A binder for this site has to cover a helical surface on which acidic and basic side chains lie among small alanines and larger hydrophobic residues. Burying nonpolar surface is usually rewarding, but any charge buried along with it loses water and needs a partner in return. The target is a lysozyme inhibitor LprI N-terminal domain-containing protein from Streptomyces, possibly just one domain of it, and the binder is an antibody Fv. Every structure here is a prediction, and every statement about binding is inferred from those predictions without any measurement.

Target sequence: MTEQEPVLAGMGTASWSAEDGVAYEVALEGINHVVGAYSGLIAQARKAGDSARVDELLAEQSAWSAKRGSLGPEDRAGVDALTAESAQALERLRSTP

Starting Fv: VH: QVQLQESGAEVMKPGASVKISCKATGYTSTINIMEWVKQRPGHGLEWIGEINMNSGKIYYNEKFKGKATFTADTSSNTAYMQLSSLTSEDSAVYYCARETLINIYWGQGTTLTVSS VL: DIELTQSPATLSVTPGDSVSLSCRASQSISAALHWYQQKSHESPRLLIKYAVLSESGIPSRFSGSGSGTDFTLSINSVETEDFGMYFCQQRKSPPYTFGGGTKLEIK

Co-folded model of the target and the binder:
């Protein structure tokens, strides 16, 4: 395991490593992919006129979008948890007909 | 919010087959996976497999291939697990479980007793 | 299959004590570990998902830590309602195996 130098966060002394910052960006990307998958399902449900399904999908998408604000790069364990959670969710959403 | 209701307890003879049901009621998430778990006293919890209620895609734990068969009725939001060629090793509590955005919900368990 | 080893098998404690429960995986599972509580004659209850994420409604005295192969469930100041069985489950790859459990009991 290689020791990492702190990265400046624009607020003075950084509180996380460059590796932690990359992990954070990967987690955000994972969440964005899940949000994007919901956007596709929402478009399909709107075309079908299924307003109840649109409401459900929007609520789920909003809950996923909110996860982006829950943690920062200083909480590496939480970042890694979100990456794992979003990866599984995306896999399962892609198998939804 | 979500409730999973399993079918009632069963007492079966060796060699028979049984079909356990799990009906989901309440809000279900877009990710619609039903999982099945076996619990025997002294043997802990064993993951049997899962069925995607939307696509019908199934994954069986290799240990349970040939023993368990999953089906689903999407119109009633009900999943089924059939256990065949019953032996005393099949005596257990069987759970269904479903993950949502909020929680993982579990059925109440179905007790199966196989005795000669 | 990924094996999970929980230790100790039994913890005997007095309410107010703080405890740690261990779960070790036979290979790296990254953060893909869930913790469950199961009381006598009840279904399992999810406490912690993905090693560190607490479920809504779970008391703050429960926390999870670890990554890779070594995971810990911590209970700060055990309450009488906490006695029962605790299981870990890996979610990295199917079959999604469980640990053998730790029994938390009153001394």
């Amino acid at each position: 395991m290689t020791e990492q130098e702190p990265v400046l966060a624009g607020m003075g002394t950084a509180s996380w490593s460059a590796e932690d910052g990359v992990a954070y960006e990967v987690a955000l990307e994972g969440i964005n992919h899940v949000v994007g998958a919901y956007s596709g399902l929402i478009a399909q449900a709107r075309k079908a006129g299924d307003s109840a399904r649109v409401d459900e999908l929007l609520a789920e998408q909003s809950a996923w979008s909110a996860k982006r604000g829950s943690l920062g790069p200083e909480d590496r364990a939480g970042v890694d948890a979100l990456t794992a959670e979003s990866a599984q969710a995306l896999e399962r959403l892609r198998s939804t007909p | 919010q979500v409730q999973l209701q399993e079918s009632g307890a069963e007492v079966m003879k060796p060699g028979a087959s049984v079909k356990i049901s799990c009906k989901a009621t309440g809000y279900t998430s877009t990710i619609n996976i039903m999982e099945w778990v076996k619990q025997r006293p002294g043997h802990g919890l064993e993951w049997i497999g899962e069925i995607n209620m939307n696509s019908g895609k199934i994954y069986y734990n290799e240990k349970f291939k040939g023993k368990a068969t999953f089906t689903a009725d999407t119109s009633s939001n009900t999943a089924y697990m059939q256990l065949s060629s019953l032996t005393s090793e099949d005596s257990a509590v069987y759970y269904c479980a479903r993950e949502t955005l909020i929680n993982i919900y579990w059925g109440q368990g179905t007790t199966l007793t196989v005795s000669s | 299959d990924i094996e999970l080893t929980q230790s100790p098998a039994t913890l005997s404690v007095t309410p107010g004590d703080s405890v740690s429960l261990s779960c070790r995986a036979s290979q790296s599972i990254s953060a893909a570990l869930h913790w469950y509580q199961q009381k006598s004659h009840e279904s399992p209850r999810l406490l912690i998902k993905y090693a560190v994420l607490s479920e809504s409604g779970i008391p703050s005295r429960f926390s999870g830590s670890g990554s890779g192969t070594d995971f810990t469930l911590s209970i700060n100041s055990v309450e009488t309602e906490d006695f029962g069985m605790y299981f870990c489950q890996q979610r990295k790859s199917p079959p999604y195996t469980f640990g053998g459990g730790t029994k938390l009991e009153i001394k």

The prefixes H: and L: mark heavy- and light-chain residues, and target residues have no prefix. Numbering runs sequentially along each chain and follows no antibody scheme. Each step makes one substitution in the parent sequence, meaning the best design so far, and is judged against it.

## Step 1: Light chain 53

With L:Leu53→Gln, in CDR-L2, predicted binding is improved. The leucine packs against Ala81. Glutamine keeps that contact and adds a hydrogen bond to Glu85, so the gain probably comes from giving the carboxylate a partner at no cost in packing. L:Gln53 is carried forward in the parent sequence.

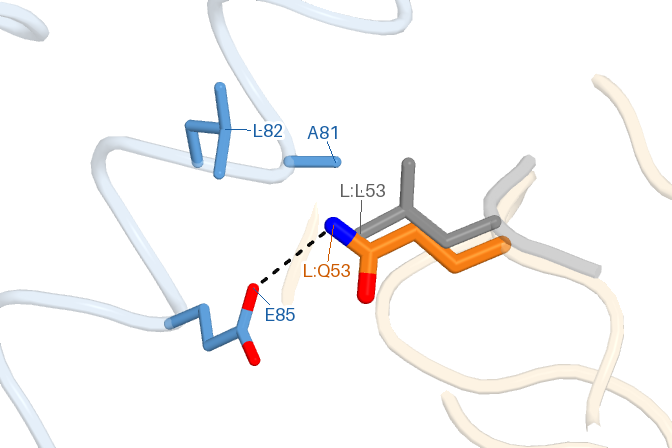
L:Leu53→Gln beside Ala81, Leu82 and Glu85, with the old side chain in gray, the new one in orange and target residues in blue. The close-ups each come from a single predicted structure, whose polar contacts are dashed; some don't hold up in repeat predictions, and the text doesn't count them.

## Step 2: Heavy chain 30

H:Thr30→Val, in CDR-H1, leaves predicted binding essentially unchanged. Threonine rests on Leu57 and Leu93 and hydrogen-bonds to Glu60 through both backbone and side chain. Valine, similar in shape but lacking the hydroxyl, keeps only the Leu57 contact, while H:Leu101 picks up Leu93. That new packing may offset the lost bonds. The parent sequence keeps threonine.

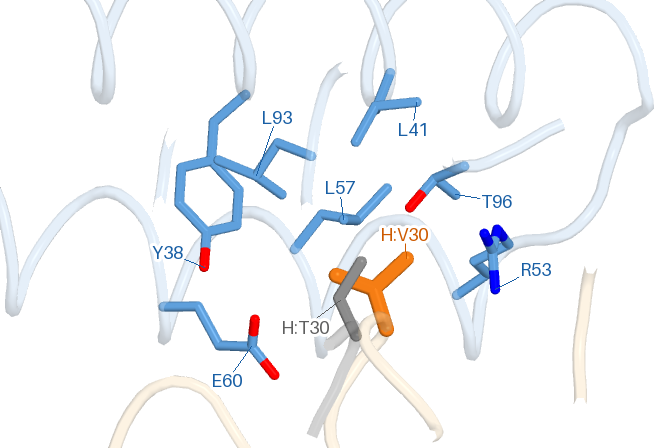
H:Thr30→Val with surrounding target residues, including Leu57, Glu60 and Leu93.

## Step 3: Heavy chain 50

H:Glu50→Leu, in CDR-H2, is predicted to be severely damaging. The glutamate forms a salt bridge with Arg92, and with leucine there the complex can no longer be modelled with confidence. A hydrocarbon side chain cannot balance the arginine's charge, which is the likely cause. The substitution is dropped.

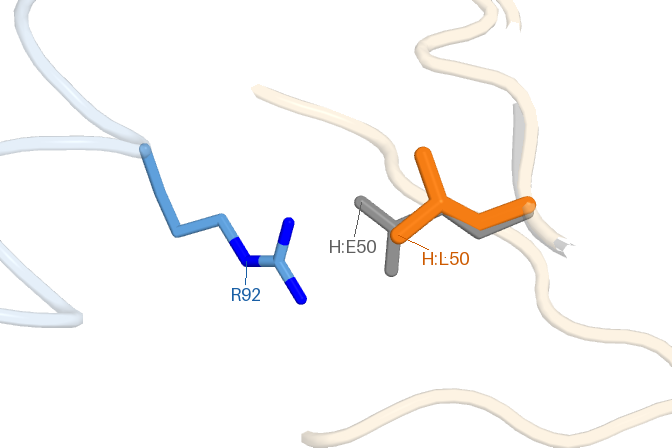
H:Glu50→Leu near Arg92, with the variant laid onto the parent's pose.

## Step 4: Heavy chain 50

Computed binding goes down sharply with H:Glu50→Tyr. The salt bridge to Arg92 disappears, and tyrosine finds no stable contact of its own. Nearby, L:Tyr50 trades its hydrogen bond to Gln88 for packing, and the backbone of L:Arg91 bonds to Gln88 instead. Neither an aliphatic nor an aromatic side chain replaces H:Glu50, which suggests that its charge is what matters, and it stays.

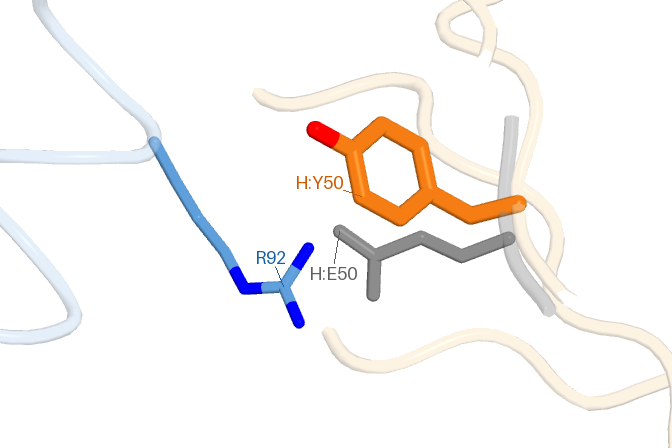
H:Glu50→Tyr next to Arg92.

## Step 5: Light chain 91

L:Arg91→Pro, in CDR-L3, is computed to be strongly unfavorable. The binder's arginine sits close to the target's Arg92, so removing it might seem to relieve repulsion, yet the variant has no reliable predicted placement. Proline also restricts the backbone, so this step cannot separate loss of the side chain from distortion of the loop. Arginine is retained.

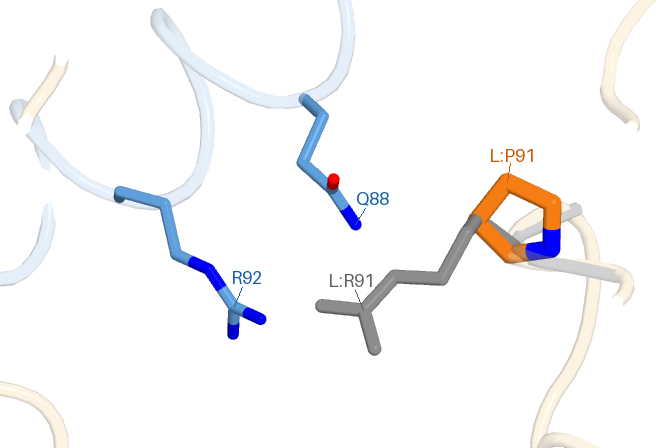
L:Arg91→Pro near Gln88 and Arg92, with the variant superimposed on the parent's pose.

## Step 6: Heavy chain 54

Predicted binding is reduced by H:Asn54→Pro, in CDR-H2. Both residues pack against Pro97, so the local contact survives. The losses appear at H:Thr30, which gives up its backbone hydrogen bond to Glu60 and its contact with Leu93. A stiffer CDR-H2 may be nudging the neighboring loop, although valine at position 30 loses the same contacts without penalty. The parent sequence stands.

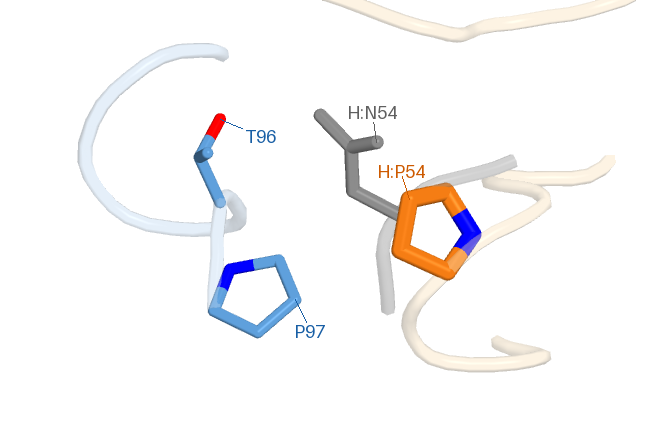
H:Asn54→Pro beside Thr96 and Pro97.

## Step 7: Light chain 50

For L:Tyr50→Lys, in CDR-L2, computed binding goes down steeply. Tyrosine lies across Ala81, Ala84 and Glu85 and hydrogen-bonds to Gln88, whereas the lysine variant yields no trustworthy complex. Although Glu85 offers an opposite charge, an ammonium group may be too costly to bury against the alanines. Lysine is not adopted.

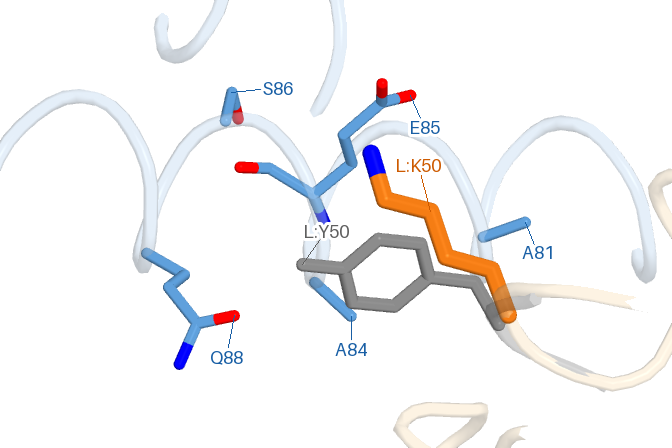
L:Tyr50→Lys laid onto the parent's pose, with Ala81, Ala84, Glu85, Ser86 and Gln88.

## Step 8: Light chain 50

L:Tyr50→Gln is predicted to be tolerated, with no clear gain or loss. Glutamine reproduces both the packing on Ala81, Ala84 and Glu85 and the hydrogen bond to Gln88. The aromatic ring therefore seems dispensable, provided an uncharged side chain covers the patch and presents a polar tip. With nothing gained, tyrosine remains.

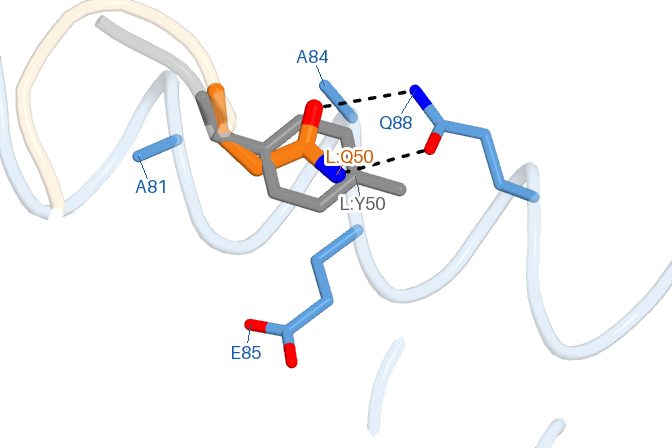
L:Tyr50→Gln against Ala81, Ala84, Glu85 and Gln88.

## Step 9: Heavy chain 99

H:Glu99→Lys, in CDR-H3, is computed to be highly unfavorable. In the parent sequence this glutamate joins H:Glu50 in pairing with Arg92. Reversing its charge leaves the binder without a dependable modelled position, plausibly because attraction becomes repulsion in a spot that already holds L:Arg91. Glutamate is kept.

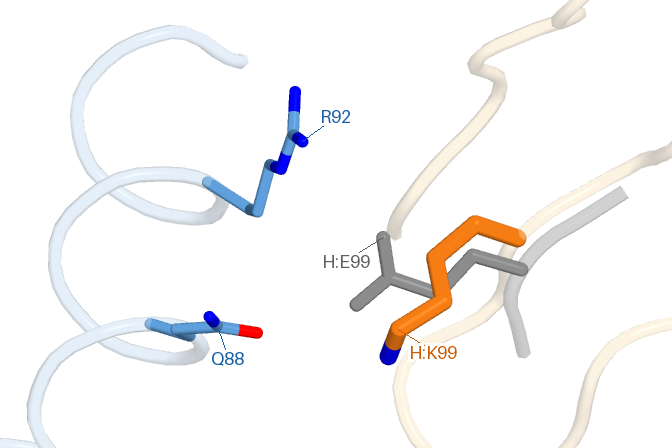
H:Glu99→Lys with Gln88 and Arg92.

## Step 10: Heavy chain 27

Predicted binding is about the same after H:Tyr27→Phe, in CDR-H1. Removing the hydroxyl removes a hydrogen bond to Glu60, and the remaining ring makes no lasting contact. Elsewhere, H:Ser55 settles against Pro97 and H:Thr30 leaves Leu93. The tyrosine's bond appears to be worth little, perhaps because Glu60 still has H:Thr30 as a partner. Phenylalanine is not carried forward.

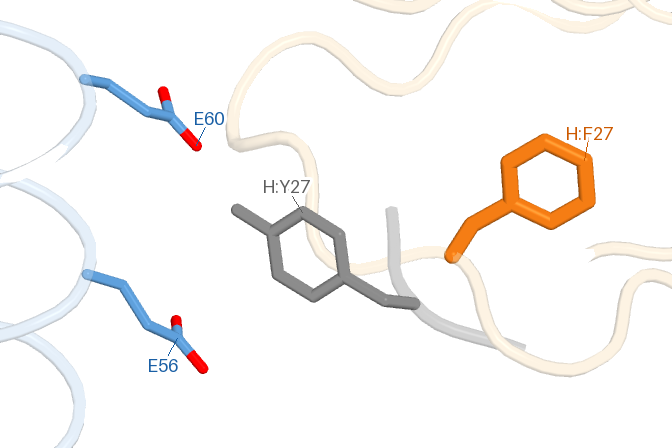
H:Tyr27→Phe near Glu56 and Glu60.

## Step 11: Heavy chain 101

With H:Leu101→Pro, in CDR-H3, predicted binding is greatly reduced. Leucine packs on Trp64, but proline holds no steady contact, the binder shifts on the target, and H:Thr30 loses Leu93. Proline's short reach and constrained backbone could both contribute. The parent sequence keeps leucine.

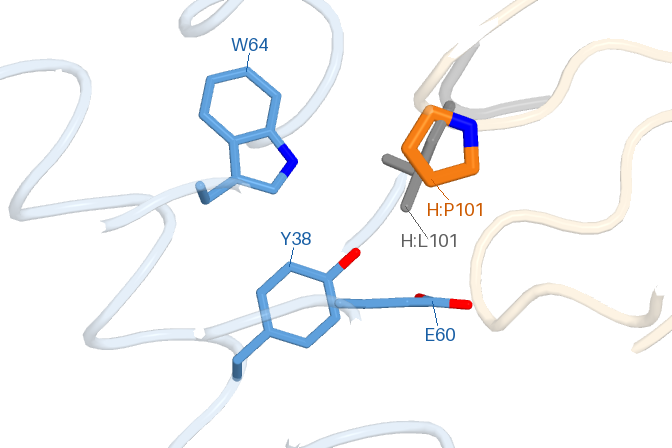
H:Leu101→Pro with Tyr38, Glu60 and Trp64.

## Step 12: Heavy chain 52

Computed binding goes down with H:Asn52→Glu, in CDR-H2. Asparagine only grazes Ser95, and glutamate brushes Ser95 and Pro97 without forming a salt bridge. H:Ser55 gains Pro97 and H:Thr30 loses Leu93, but both changes also occur harmlessly in step 10. The contacts leave the decline unexplained, though an unpaired charge near H:Glu50 is one possibility. Asparagine stays.

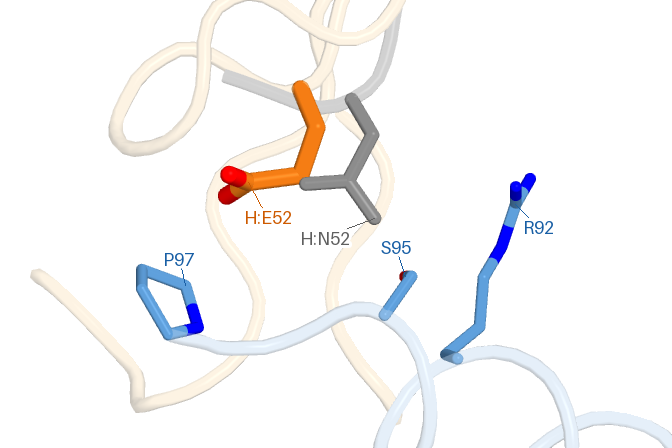
H:Asn52→Glu near Arg92, Ser95 and Pro97.

## Step 13: Light chain 91

L:Arg91→Tyr is predicted to be very damaging. As with proline, the like-charge pairing with Arg92 is removed, and no convincing complex emerges. Tyrosine imposes no comparable backbone restriction, so the evidence now points toward something the arginine itself supplies. It is retained again.

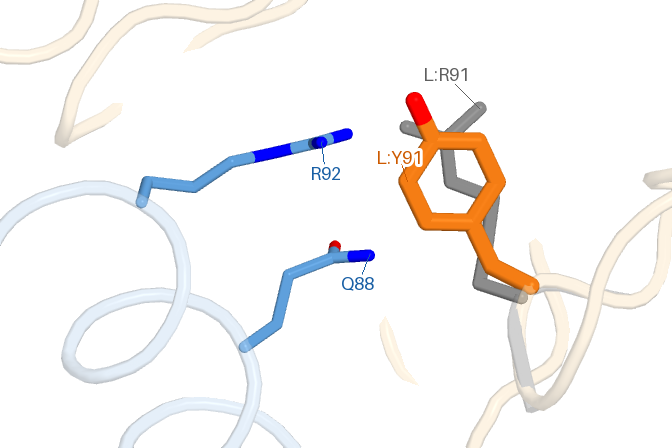
L:Arg91→Tyr near Gln88 and Arg92, with the variant placed on the parent's pose.

## Step 14: Heavy chain 35

H:Glu35→Asp, in CDR-H1, leaves predicted binding effectively unchanged. Glutamate makes only glancing contact with Arg92, and the shorter aspartate has no persistent target contact. H:Glu99 gains a hydrogen bond to Gln88, H:Ser55 gains Pro97, and H:Thr30 loses Leu93. Exact reach seems unimportant here, but since both residues are acidic, the need for the charge is untested. The parent sequence is unaltered.

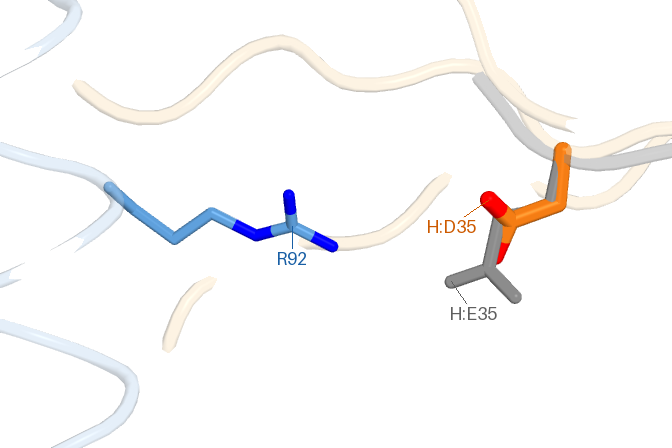
H:Glu35→Asp with Arg92.

## Step 15: Light chain 91

Computed binding goes down by a large margin with L:Arg91→Leu. The binder adopts a different pose, in which leucine packs on Arg46, outside the original site. Proline, tyrosine and leucine thus all disrupt the modelled complex. The target contacts do not explain why, but L:Arg91 may help organize the heavy-chain acids around Arg92. It stays in place.

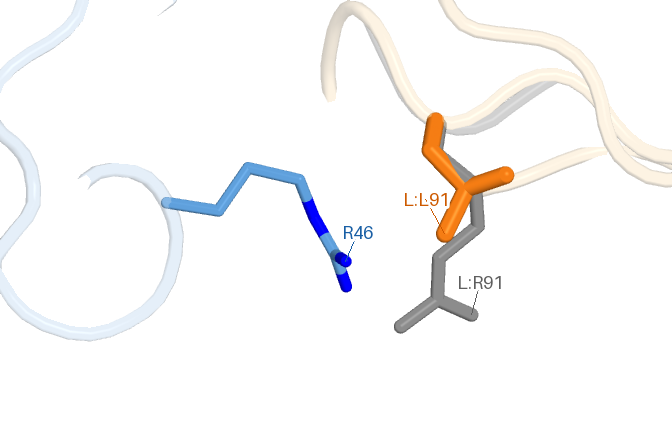
L:Arg91→Leu beside Arg46, with the parent binder laid onto the new pose.

## Step 16: Heavy chain 30

H:Thr30→Ala is predicted to be tolerated, without improving on the parent sequence. Alanine gives up Leu57, Leu93 and the side-chain bond to Glu60, but keeps the backbone bond and touches Tyr38. H:Thr28 now hydrogen-bonds to Glu56, H:Ser29 bonds to Glu60, and H:Ser55 meets Pro97. Together with the valine result, this suggests that other contacts can make up for the threonine hydroxyl. Threonine remains.

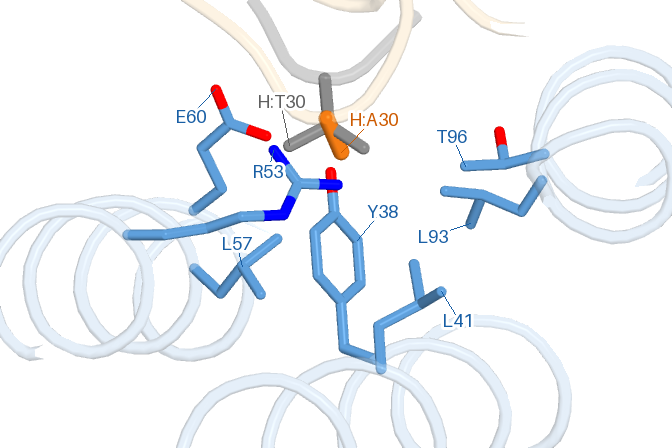
H:Thr30→Ala among target residues including Tyr38, Leu57, Glu60 and Leu93.

## Step 17: Heavy chain 101

H:Leu101→Phe is computed to be favorable. Where leucine packs on Trp64, phenylalanine packs on Glu60. A glutamate has a nonpolar stem beneath its charged tip, and a broad ring may cover it well, although the exchange of partners does not by itself explain the gain. Set beside the proline result, it suggests that a large hydrophobic side chain suits this position. H:Phe101 joins the parent sequence.

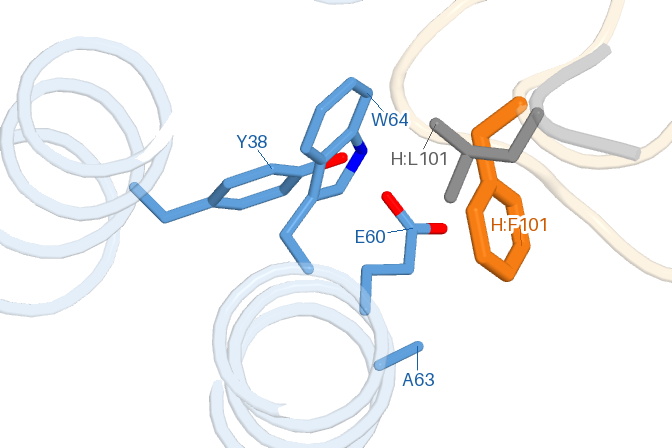
H:Leu101→Phe with Tyr38, Glu60, Ala63 and Trp64.

## Step 18: Heavy chain 27

H:Tyr27→Lys is predicted to be advantageous. In the current parent sequence the tyrosine no longer has a stable target contact, and lysine has none either. The new interaction is a backbone hydrogen bond from H:Ser29 to Glu56. The benefit is probably indirect, through a repositioned loop or longer-range attraction to Glu56 and Glu60. H:Lys27 is kept.

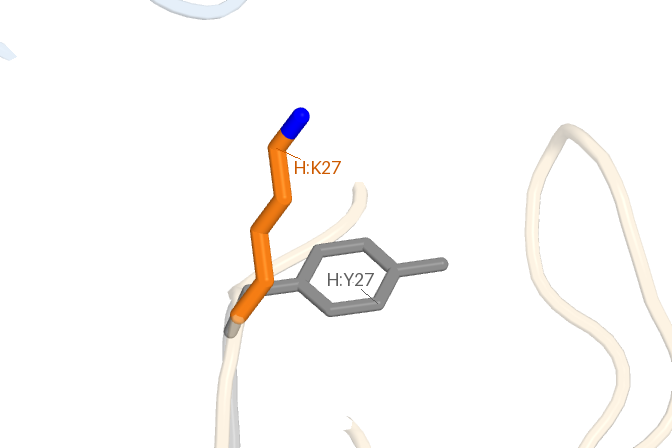
H:Tyr27→Lys, with no target residue close enough to be drawn.

## What the predictions favor

The best design combines L:Leu53→Gln/H:Leu101→Phe/H:Tyr27→Lys. Its predicted binding is greatly improved over the start, and its interface is modelled with confidence.

Final Fv: VH: QVQLQESGAEVMKPGASVKISCKATGKTSTINIMEWVKQRPGHGLEWIGEINMNSGKIYYNEKFKGKATFTADTSSNTAYMQLSSLTSEDSAVYYCARETFINIYWGQGTTLTVSS VL: DIELTQSPATLSVTPGDSVSLSCRASQSISAALHWYQQKSHESPRLLIKYAVQSESGIPSRFSGSGSGTDFTLSINSVETEDFGMYFCQQRKSPPYTFGGGTKLEIK

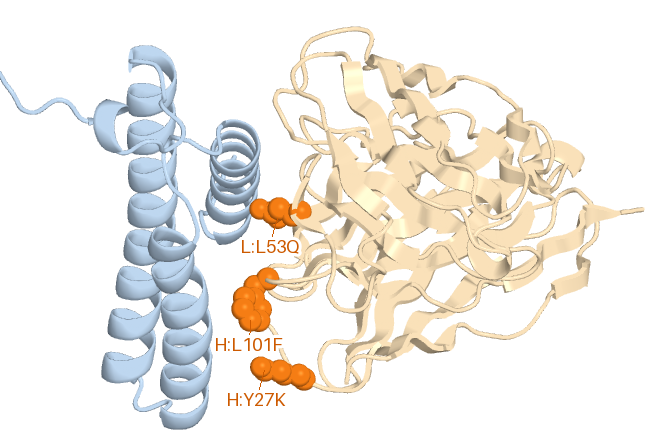
The whole final complex, with the target in pale blue, the binder in pale orange and the side chains that differ from the start as orange spheres.

Above all, the predictions favor acidic partners for Arg92. H:Glu50 and H:Glu99 supply the salt bridges, while H:Ile31 and H:Ile33 pack against the arginine, with H:Ile31 also covering Ala89 and Leu93. Neither isoleucine is tested by substitution. L:Arg91 belongs with this group despite its apparently unsuitable charge.

Along the stretch from Ala81 to Gln88, the models prefer uncharged side chains that both pack and hydrogen-bond: tyrosine or glutamine at light-chain position 50, and glutamine at 53. Near Glu60 they favor phenylalanine at heavy-chain position 101. CDR-H1 is more forgiving, accepting threonine, valine or alanine at 30 and benefiting from lysine at 27, which makes no steady contact itself.

The predictions argue against removing or reversing the acids that pair with Arg92, replacing L:Arg91 with the uncharged residues tried, and placing lysine at light-chain position 50. They also disfavor an extra acid at heavy-chain position 52, and proline at every loop position where it is tried.